Target, a DUF5069 domain-containing protein from Nitrospirota: MQLDDLCSKGDEAVTSALRSPRERLGGYLLLPRLIDKVRLHAQGTLPPEYVGNLLKPTGSTLDSRFLAFTGLDAEKLREAILTAKNDDAVLAWVERHAISHNPSEKEAWAEEIATYRPTPEMAEYRKKIYPELAGKVDLASISVLDMIDLDEGRIPTR

Starting nanobody, numbered sequentially along the chain: EVQLVESGGGVVQPGGSLRLSCAASGFDIEAYPMYWYRQAAGIERELIAAILRHSRLHYVDSVKGRFTISRDNSENTMYLQMNSLRAEDTGLYYCARDQIPGYDQLYPTLELSWGQGTLVTVSS

Computed backbone of the complex, before any changes:
Amino acid sequence: MQLDDLCSKGDEAVTSALRSPRERLGGYLLLPRLIDKVRLHAQGTLPPEYVGNLLKPTGSTLDSRFLAFTGLDAEKLREAILTAKNDDAVLAWVERHAISHNPSEKEAWAEEIATYRPTPEMAEYRKKIYPELAGKVDLASISVLDMIDLDEGRIPTR
Amino acid sequence: EVQLVESGGGVVQPGGSLRLSCAASGFDIEAYPMYWYRQAAGIERELIAAILRHSRLHYVDSVKGRFTISRDNSENTMYLQMNSLRAEDTGLYYCARDQIPGYDQLYPTLELSWGQGTLVTVSS
């Protein structure tokens, strides 16, 4: 029996269907992943562990930060994603309804998100839920974006 | 309202078995990391087994190979099958739910939701 990847074998559908939080659309960090989550949720195939934070406008979630940066309403964004033909149609809607930002402002925001490091509380949480990574990954300092990519199998744990 | 109710504790001889249940209500058990803790007299609660994200299972060394954590999502219930019980397994067993269903949250609380516990006594 092969045990090289800690239980990650069952996650192929999630990782193949969700883009990395590092991907951008029209300069908007998180937007490709958000589109994927909304579509999967509408199809009934988003795993339950992702549902509670989806488009949550509060609670310091990544989705809440996207909504705050763009000024978009969560329900209207969900509807726009579900009625759009493709990602470019979603981007067009976002550009029409969001607070206007130039490319430099989008880059600064993306950098702000990409450089978040865990609070002490989040570091302790990570150690509790990834005991197998002790000594392999610095869970106290890895960025939230890298942690998600690691959790979802886009980057190696070794 | 989040509620966790443990059951299945009792008195058993060394080498015996027990199956604990944790019935959950007010939330979907599949959506959160779920834990079994135990507390021996005079000691802080200790994590012994977990169902983590992506259904990954974790056990502390002292119970590996003897205890099996599982869940039945249709019954919203988590289980702990305890085999080859030893005197040092005696204690109050709690199930717990984490507050953090995913990694999207930047400033989580560490507070767990707890059941009331079920007593396991391993004695000859």

All structures and binding outcomes here are predictions from a modelled interface, not measurements.

Problem: What does Glu30→Arg/Tyr103→Ile do for the starting nanobody?

Solution: Predicted binding is stronger, making this the incumbent, the design to build on. In CDR1, position 30 still touches target Pro48; in CDR3, Ile103 keeps tyrosine's contacts with target Met147, Ile148 and Asp151. These unchanged partners don't explain the gain, and neither swap can be credited alone.

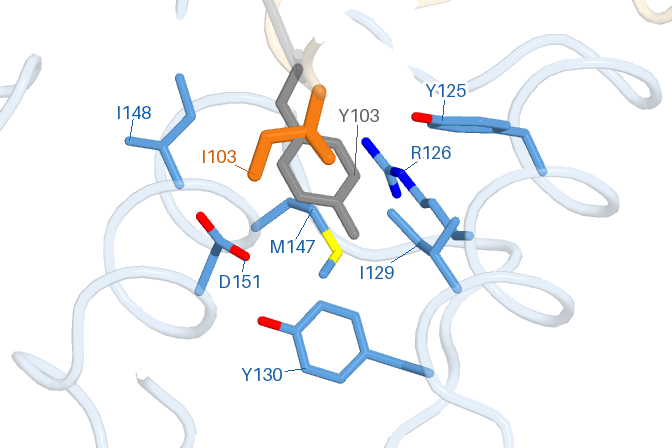
Tyr103→Ile, old side chain gray and new orange, with target Met147, Ile148 and Asp151 in blue. Each close-up shows one of several predicted models, with close polar atoms joined by dashes; only those that persist from model to model count as bonds in the text.

Problem: How does Tyr35→Val fare in CDR1?

Solution: The modelled interface deteriorates sharply. Tyrosine lies against target Lys128, whereas valine finds no steady partner, probably for lack of reach. The pose shifts, and binder Asp98 loses its salt bridge to that lysine.

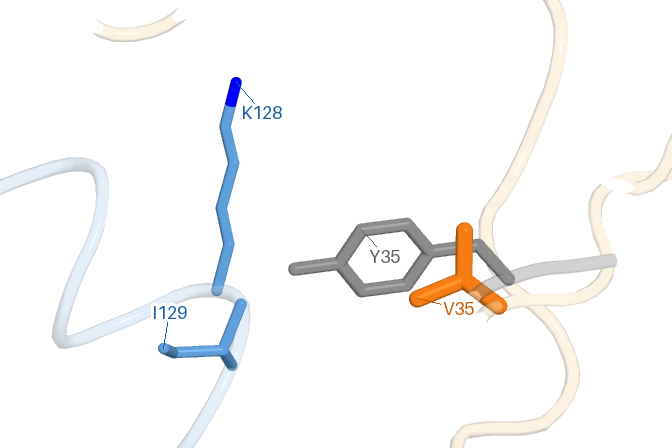
Tyr35→Val beside target Lys128 and Ile129.

Problem: What follows from Ala31→Ser/His54→Arg?

Solution: This is a poorer predicted binder than the incumbent. Ser31 hydrogen-bonds to the backbone of target Pro48, which alanine simply touches. In CDR2, Arg54 forms a salt bridge with target Asp151 but gives up histidine's side-chain hydrogen bonds to target Asp11 and Glu49, possibly a poor trade.

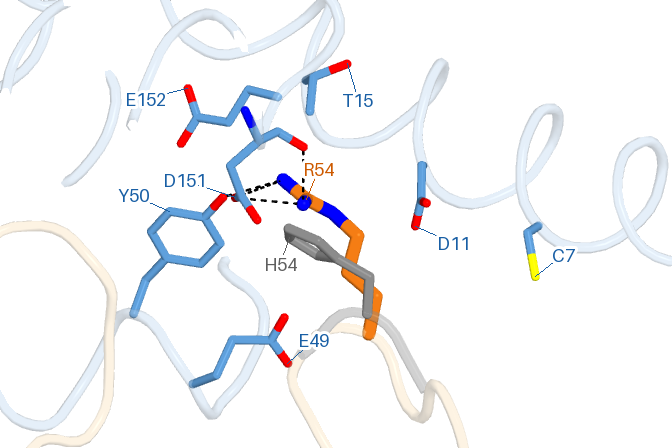
His54→Arg among target Asp11, Glu49, Tyr50 and Asp151.

Problem: Does Leu106→Tyr in CDR3 help or hurt?

Solution: The modelled interface improves, giving a new incumbent. Tyr106 retains leucine's contacts with target Ser60, Arg65, Tyr116 and Val144, adds target Leu62, and hydrogen-bonds through its backbone to target Thr119. The broad ring plausibly fills this site better.

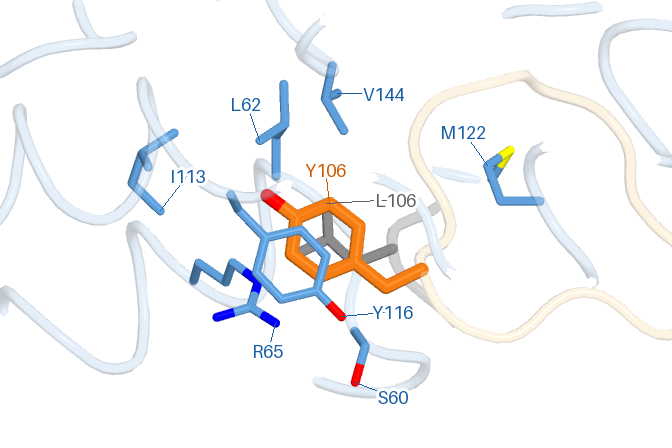
Leu106→Tyr amid target Leu62, Arg65, Tyr116 and Val144.

Problem: What happens with Asp104→Arg in the same loop?

Solution: Predicted binding is weaker. Arginine keeps the hydrogen bond to target Asn53 but loses aspartate's bond to the target's Leu62 backbone. It also brings positive charge near target Lys56, which probably repels it.

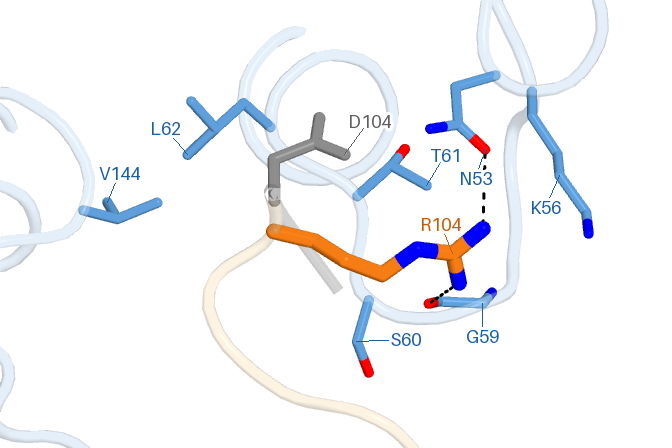
Asp104→Arg near target Asn53, Lys56 and Leu62.

Problem: How does Tyr106→Phe compare with the incumbent?

Solution: Predicted binding is about the same, and tyrosine stays. Phenylalanine nestles among much the same target residues and preserves the backbone hydrogen bond with target Ser60, suggesting that the ring matters more than the hydroxyl.

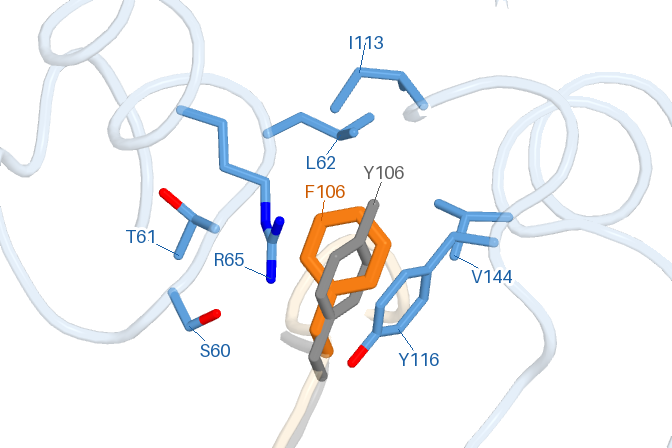
Tyr106→Phe amid target Ser60, Leu62, Arg65 and Tyr116.

Problem: What is the effect of Arg56→Phe in CDR2?

Solution: The variant is less likely to bind, by the model. Arginine forms a salt bridge with target Glu132 and a hydrogen bond to the target's Ile129 backbone. Phenylalanine can make neither, and rests against target Pro131 and Glu132. Binder His54 also loses its hydrogen bonds to target Glu49.

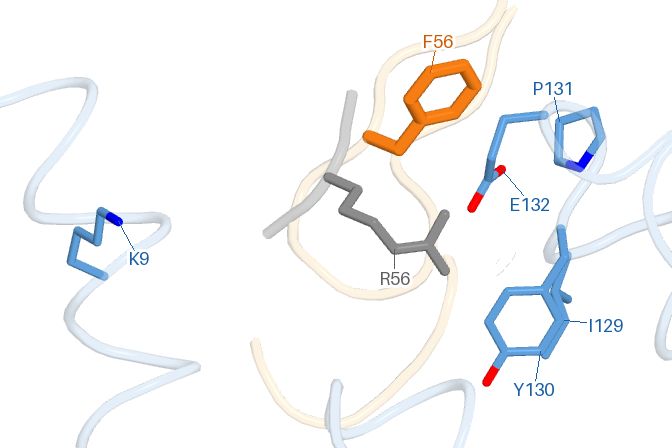
Arg56→Phe beside target Ile129, Pro131 and Glu132.

Problem: Where does Ala31→Gly/Leu112→Tyr rank?

Solution: It is expected to be a weaker binder. Tyr112 gains a hydrogen bond to target Lys128, which leucine only grazes, but Gly31 lacks the methyl group to lean on target Pro48. Binder Tyr107 also parts from target Ser60 and Thr119. Either swap could be responsible.

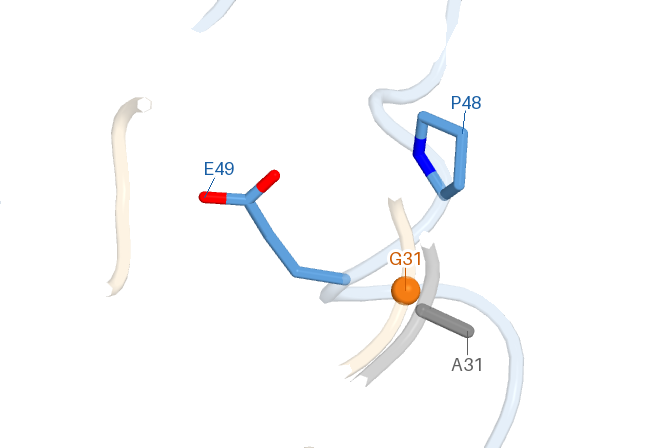
Ala31→Gly next to target Pro48 and Glu49.

Problem: What comes of Leu52→Met/Asp98→Leu?

Solution: Predicted binding is far weaker. Met52 keeps leucine's partners, target Ile129 and Pro131, but uncharged Leu98 cannot maintain the salt bridge to target Lys128. Binder Tyr35 loses that lysine too, so releasing it may account for much of the drop.

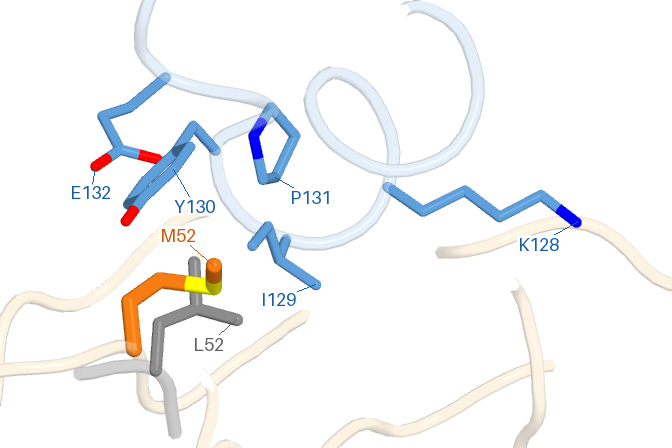
Leu52→Met near target Lys128, Ile129 and Pro131.

Problem: How does the design respond to Leu52→Phe/Asp104→Asn?

Solution: It becomes a much poorer predicted binder. Phe52 extends to target Lys128 while binder Tyr35 loses contact there, suggesting crowding. Asn104 still touches target Leu62 but lacks aspartate's hydrogen bonds to that residue's backbone and to target Asn53. The effects cannot be separated.

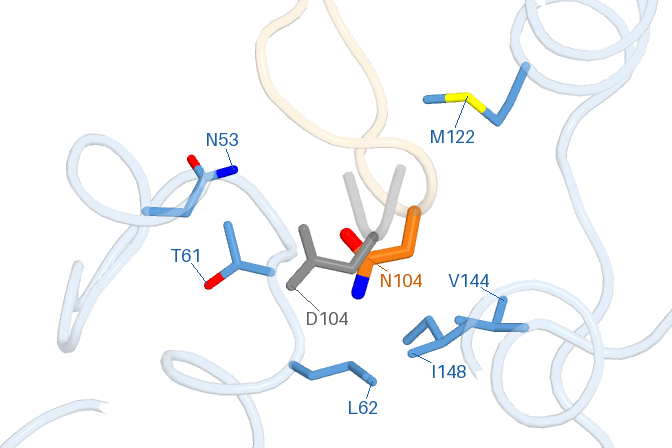
Asp104→Asn among target Asn53, Leu62 and Val144.

Problem: What about Arg56→Tyr/Gly102→Thr?

Solution: The modelled interface deteriorates. Thr102 picks up a contact with target Ile129, but the pose shifts. Tyr56, like phenylalanine, forfeits the salt bridge to target Glu132 and the bond to the target's Ile129 backbone, a likely contributor.

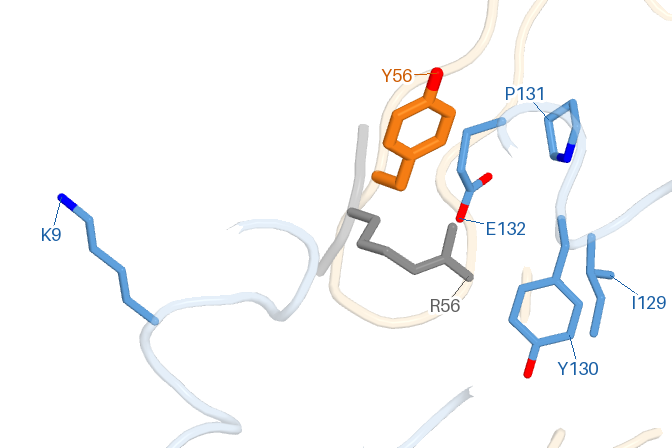
Arg56→Tyr beside target Ile129, Pro131 and Glu132.

Problem: How does Arg56→Gly/Asp104→Ser turn out?

Solution: By the model, it is far less likely to bind. No reliable pose emerges, so new contacts cannot be read. The swaps remove charged side chains that hydrogen-bond to the target backbone at Ile129 and Leu62, perhaps loosening CDR2 and CDR3 together.

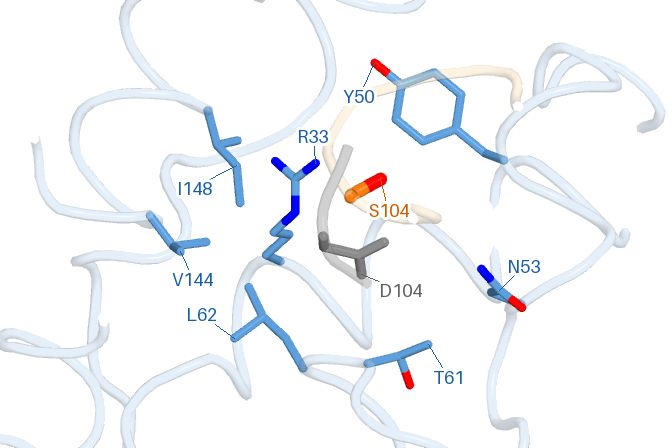
Asp104→Ser with target Asn53, Thr61 and Leu62.

Problem: What results from Leu52→Trp/Leu110→Arg?

Solution: Predicted binding is much weaker, and the nanobody cannot be placed with confidence. In the incumbent, Leu52 meets target Ile129 and Pro131, and Leu110 meets target Glu124 and Tyr125. Added bulk or charge may disrupt this packing, though that remains conjecture.

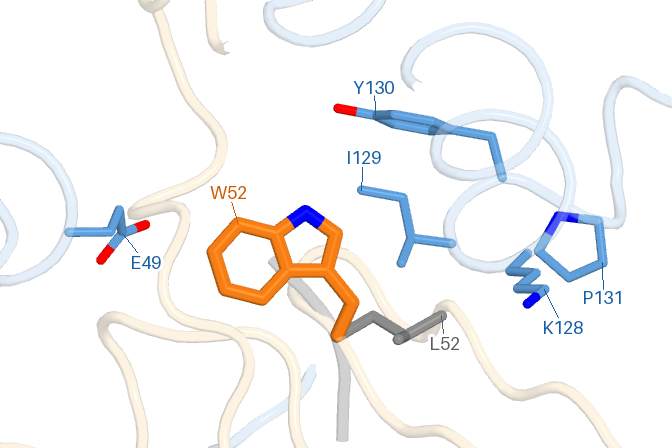
Leu52→Trp with target Lys128, Ile129 and Pro131.

Problem: How does Arg56→Thr/Gln105→Val perform?

Solution: The pair yields a poorer predicted binder. Position 105 only brushes the target before and after, whereas Thr56 replaces arginine's contacts with target Ile129, Tyr130 and Glu132 with nothing steady. That loss seems the likelier cause.

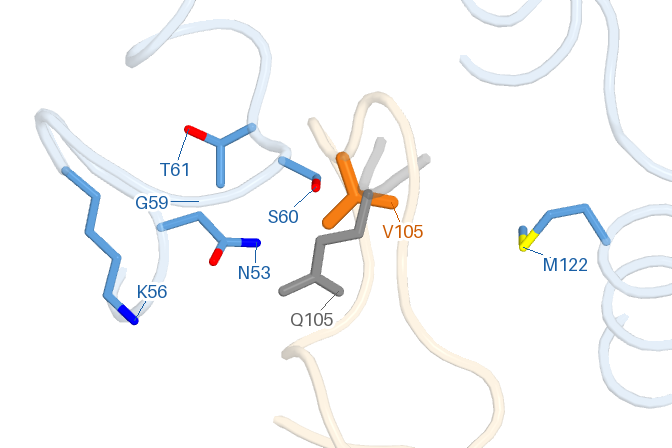
Gln105→Val near target Asn53, Ser60 and Thr61.

Problem: What does Asp104→Gln/Leu110→Asn do?

Solution: A weaker binder is expected. Gln104 stays against target Leu62 without aspartate's hydrogen bonds. Polar Asn110 leaves leucine's place on target Glu124 and Tyr125 and merely skims target Glu121. Both losses may contribute.

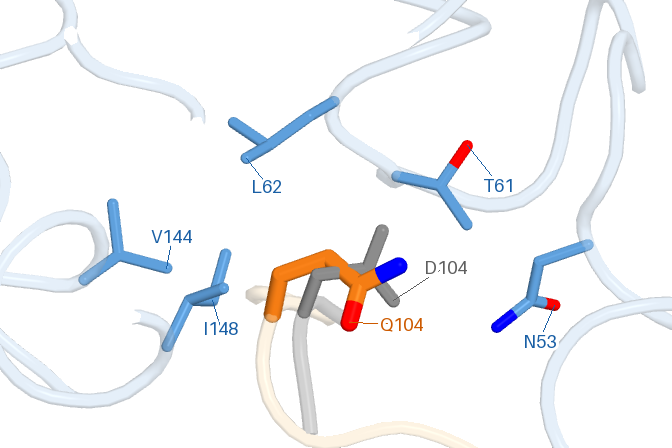
Asp104→Gln near target Asn53, Leu62 and Val144.

Problem: And Asp104→Gln alone?

Solution: Predicted binding is again weaker than the incumbent's, so this trial shows a cost even with Leu110 intact. The hydrogen bonds to target Asn53 and Leu62 disappear, suggesting that a short carboxylate fits here better than a longer, neutral amide.

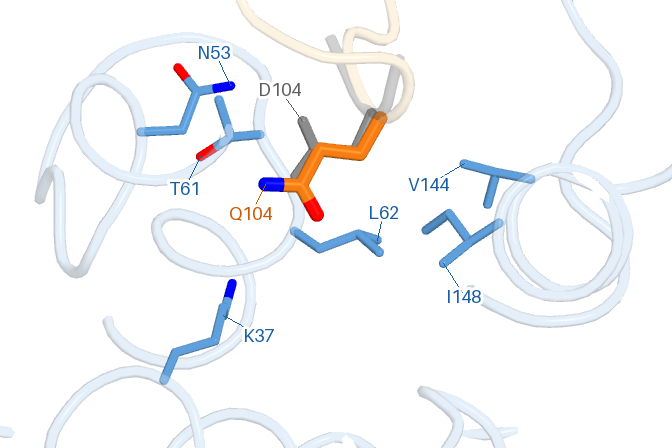
Asp104→Gln with target Lys37, Asn53 and Leu62.

Problem: How does Ile100→Asn/Ile103→Leu fare in CDR3?

Solution: It is a better predicted binder and becomes the incumbent. Asn100 still rests on target Tyr125, which gains a hydrogen bond from binder Asp98. Leu103 keeps target Met147 and Asp151 while exchanging target Ile148 for Tyr125 and Ile129. Leucine's branching may suit this largely hydrophobic helical surface, but neither swap is tested alone.

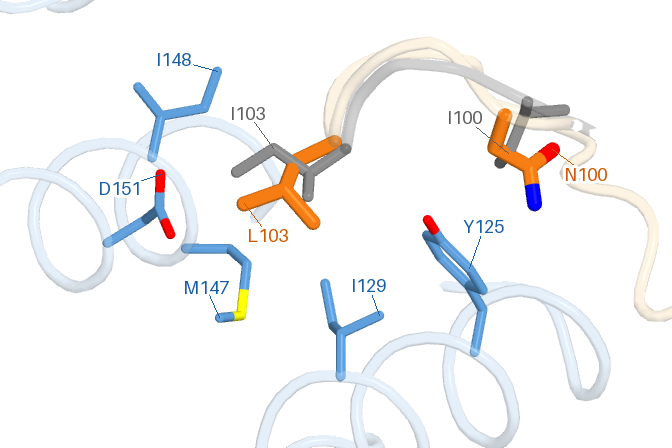
Ile100→Asn/Ile103→Leu among target Tyr125, Ile129, Met147 and Asp151.

The best design overall carries Glu30→Arg/Ile100→Asn/Tyr103→Leu/Leu106→Tyr, has a confidently modelled interface, and is predicted to bind far more strongly than the start: EVQLVESGGGVVQPGGSLRLSCAASGFDIRAYPMYWYRQAAGIERELIAAILRHSRLHYVDSVKGRFTISRDNSENTMYLQMNSLRAEDTGLYYCARDQNPGLDQYYPTLELSWGQGTLVTVSS

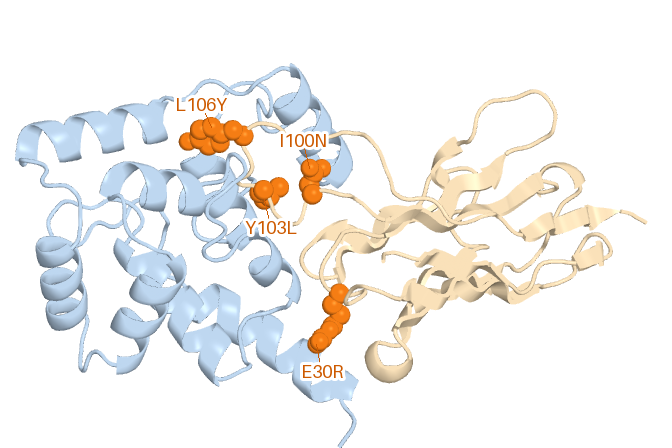
The final complex, target pale blue and binder pale orange, with side chains that differ from the start as orange spheres.

Against this target, the predictions favor hydrophobic packing framed by well-placed polar groups. In the binder's CDR3, they favor an aromatic ring at 106 among target Leu62, Arg65, Tyr116 and Val144, and aspartate at 104 beside target Asn53. They also favor Leu103 paired with Asn100, both against target Tyr125. Elsewhere, they prefer Tyr35 reaching target Lys128 and Arg56 pairing with target Glu132. Combined swaps give less direct support for keeping Ala31 on target Pro48, Leu52 on target Ile129 and Pro131, His54 between target Glu49 and Asp151, and Asp98 and Leu110 along target Tyr125.

The predictions disfavor shrinking binder position 35, removing the long, positive side chain at 56, and lengthening 104 into a neutral or positive residue. Bulky aromatics at 52 also look risky, although they appear only alongside other swaps.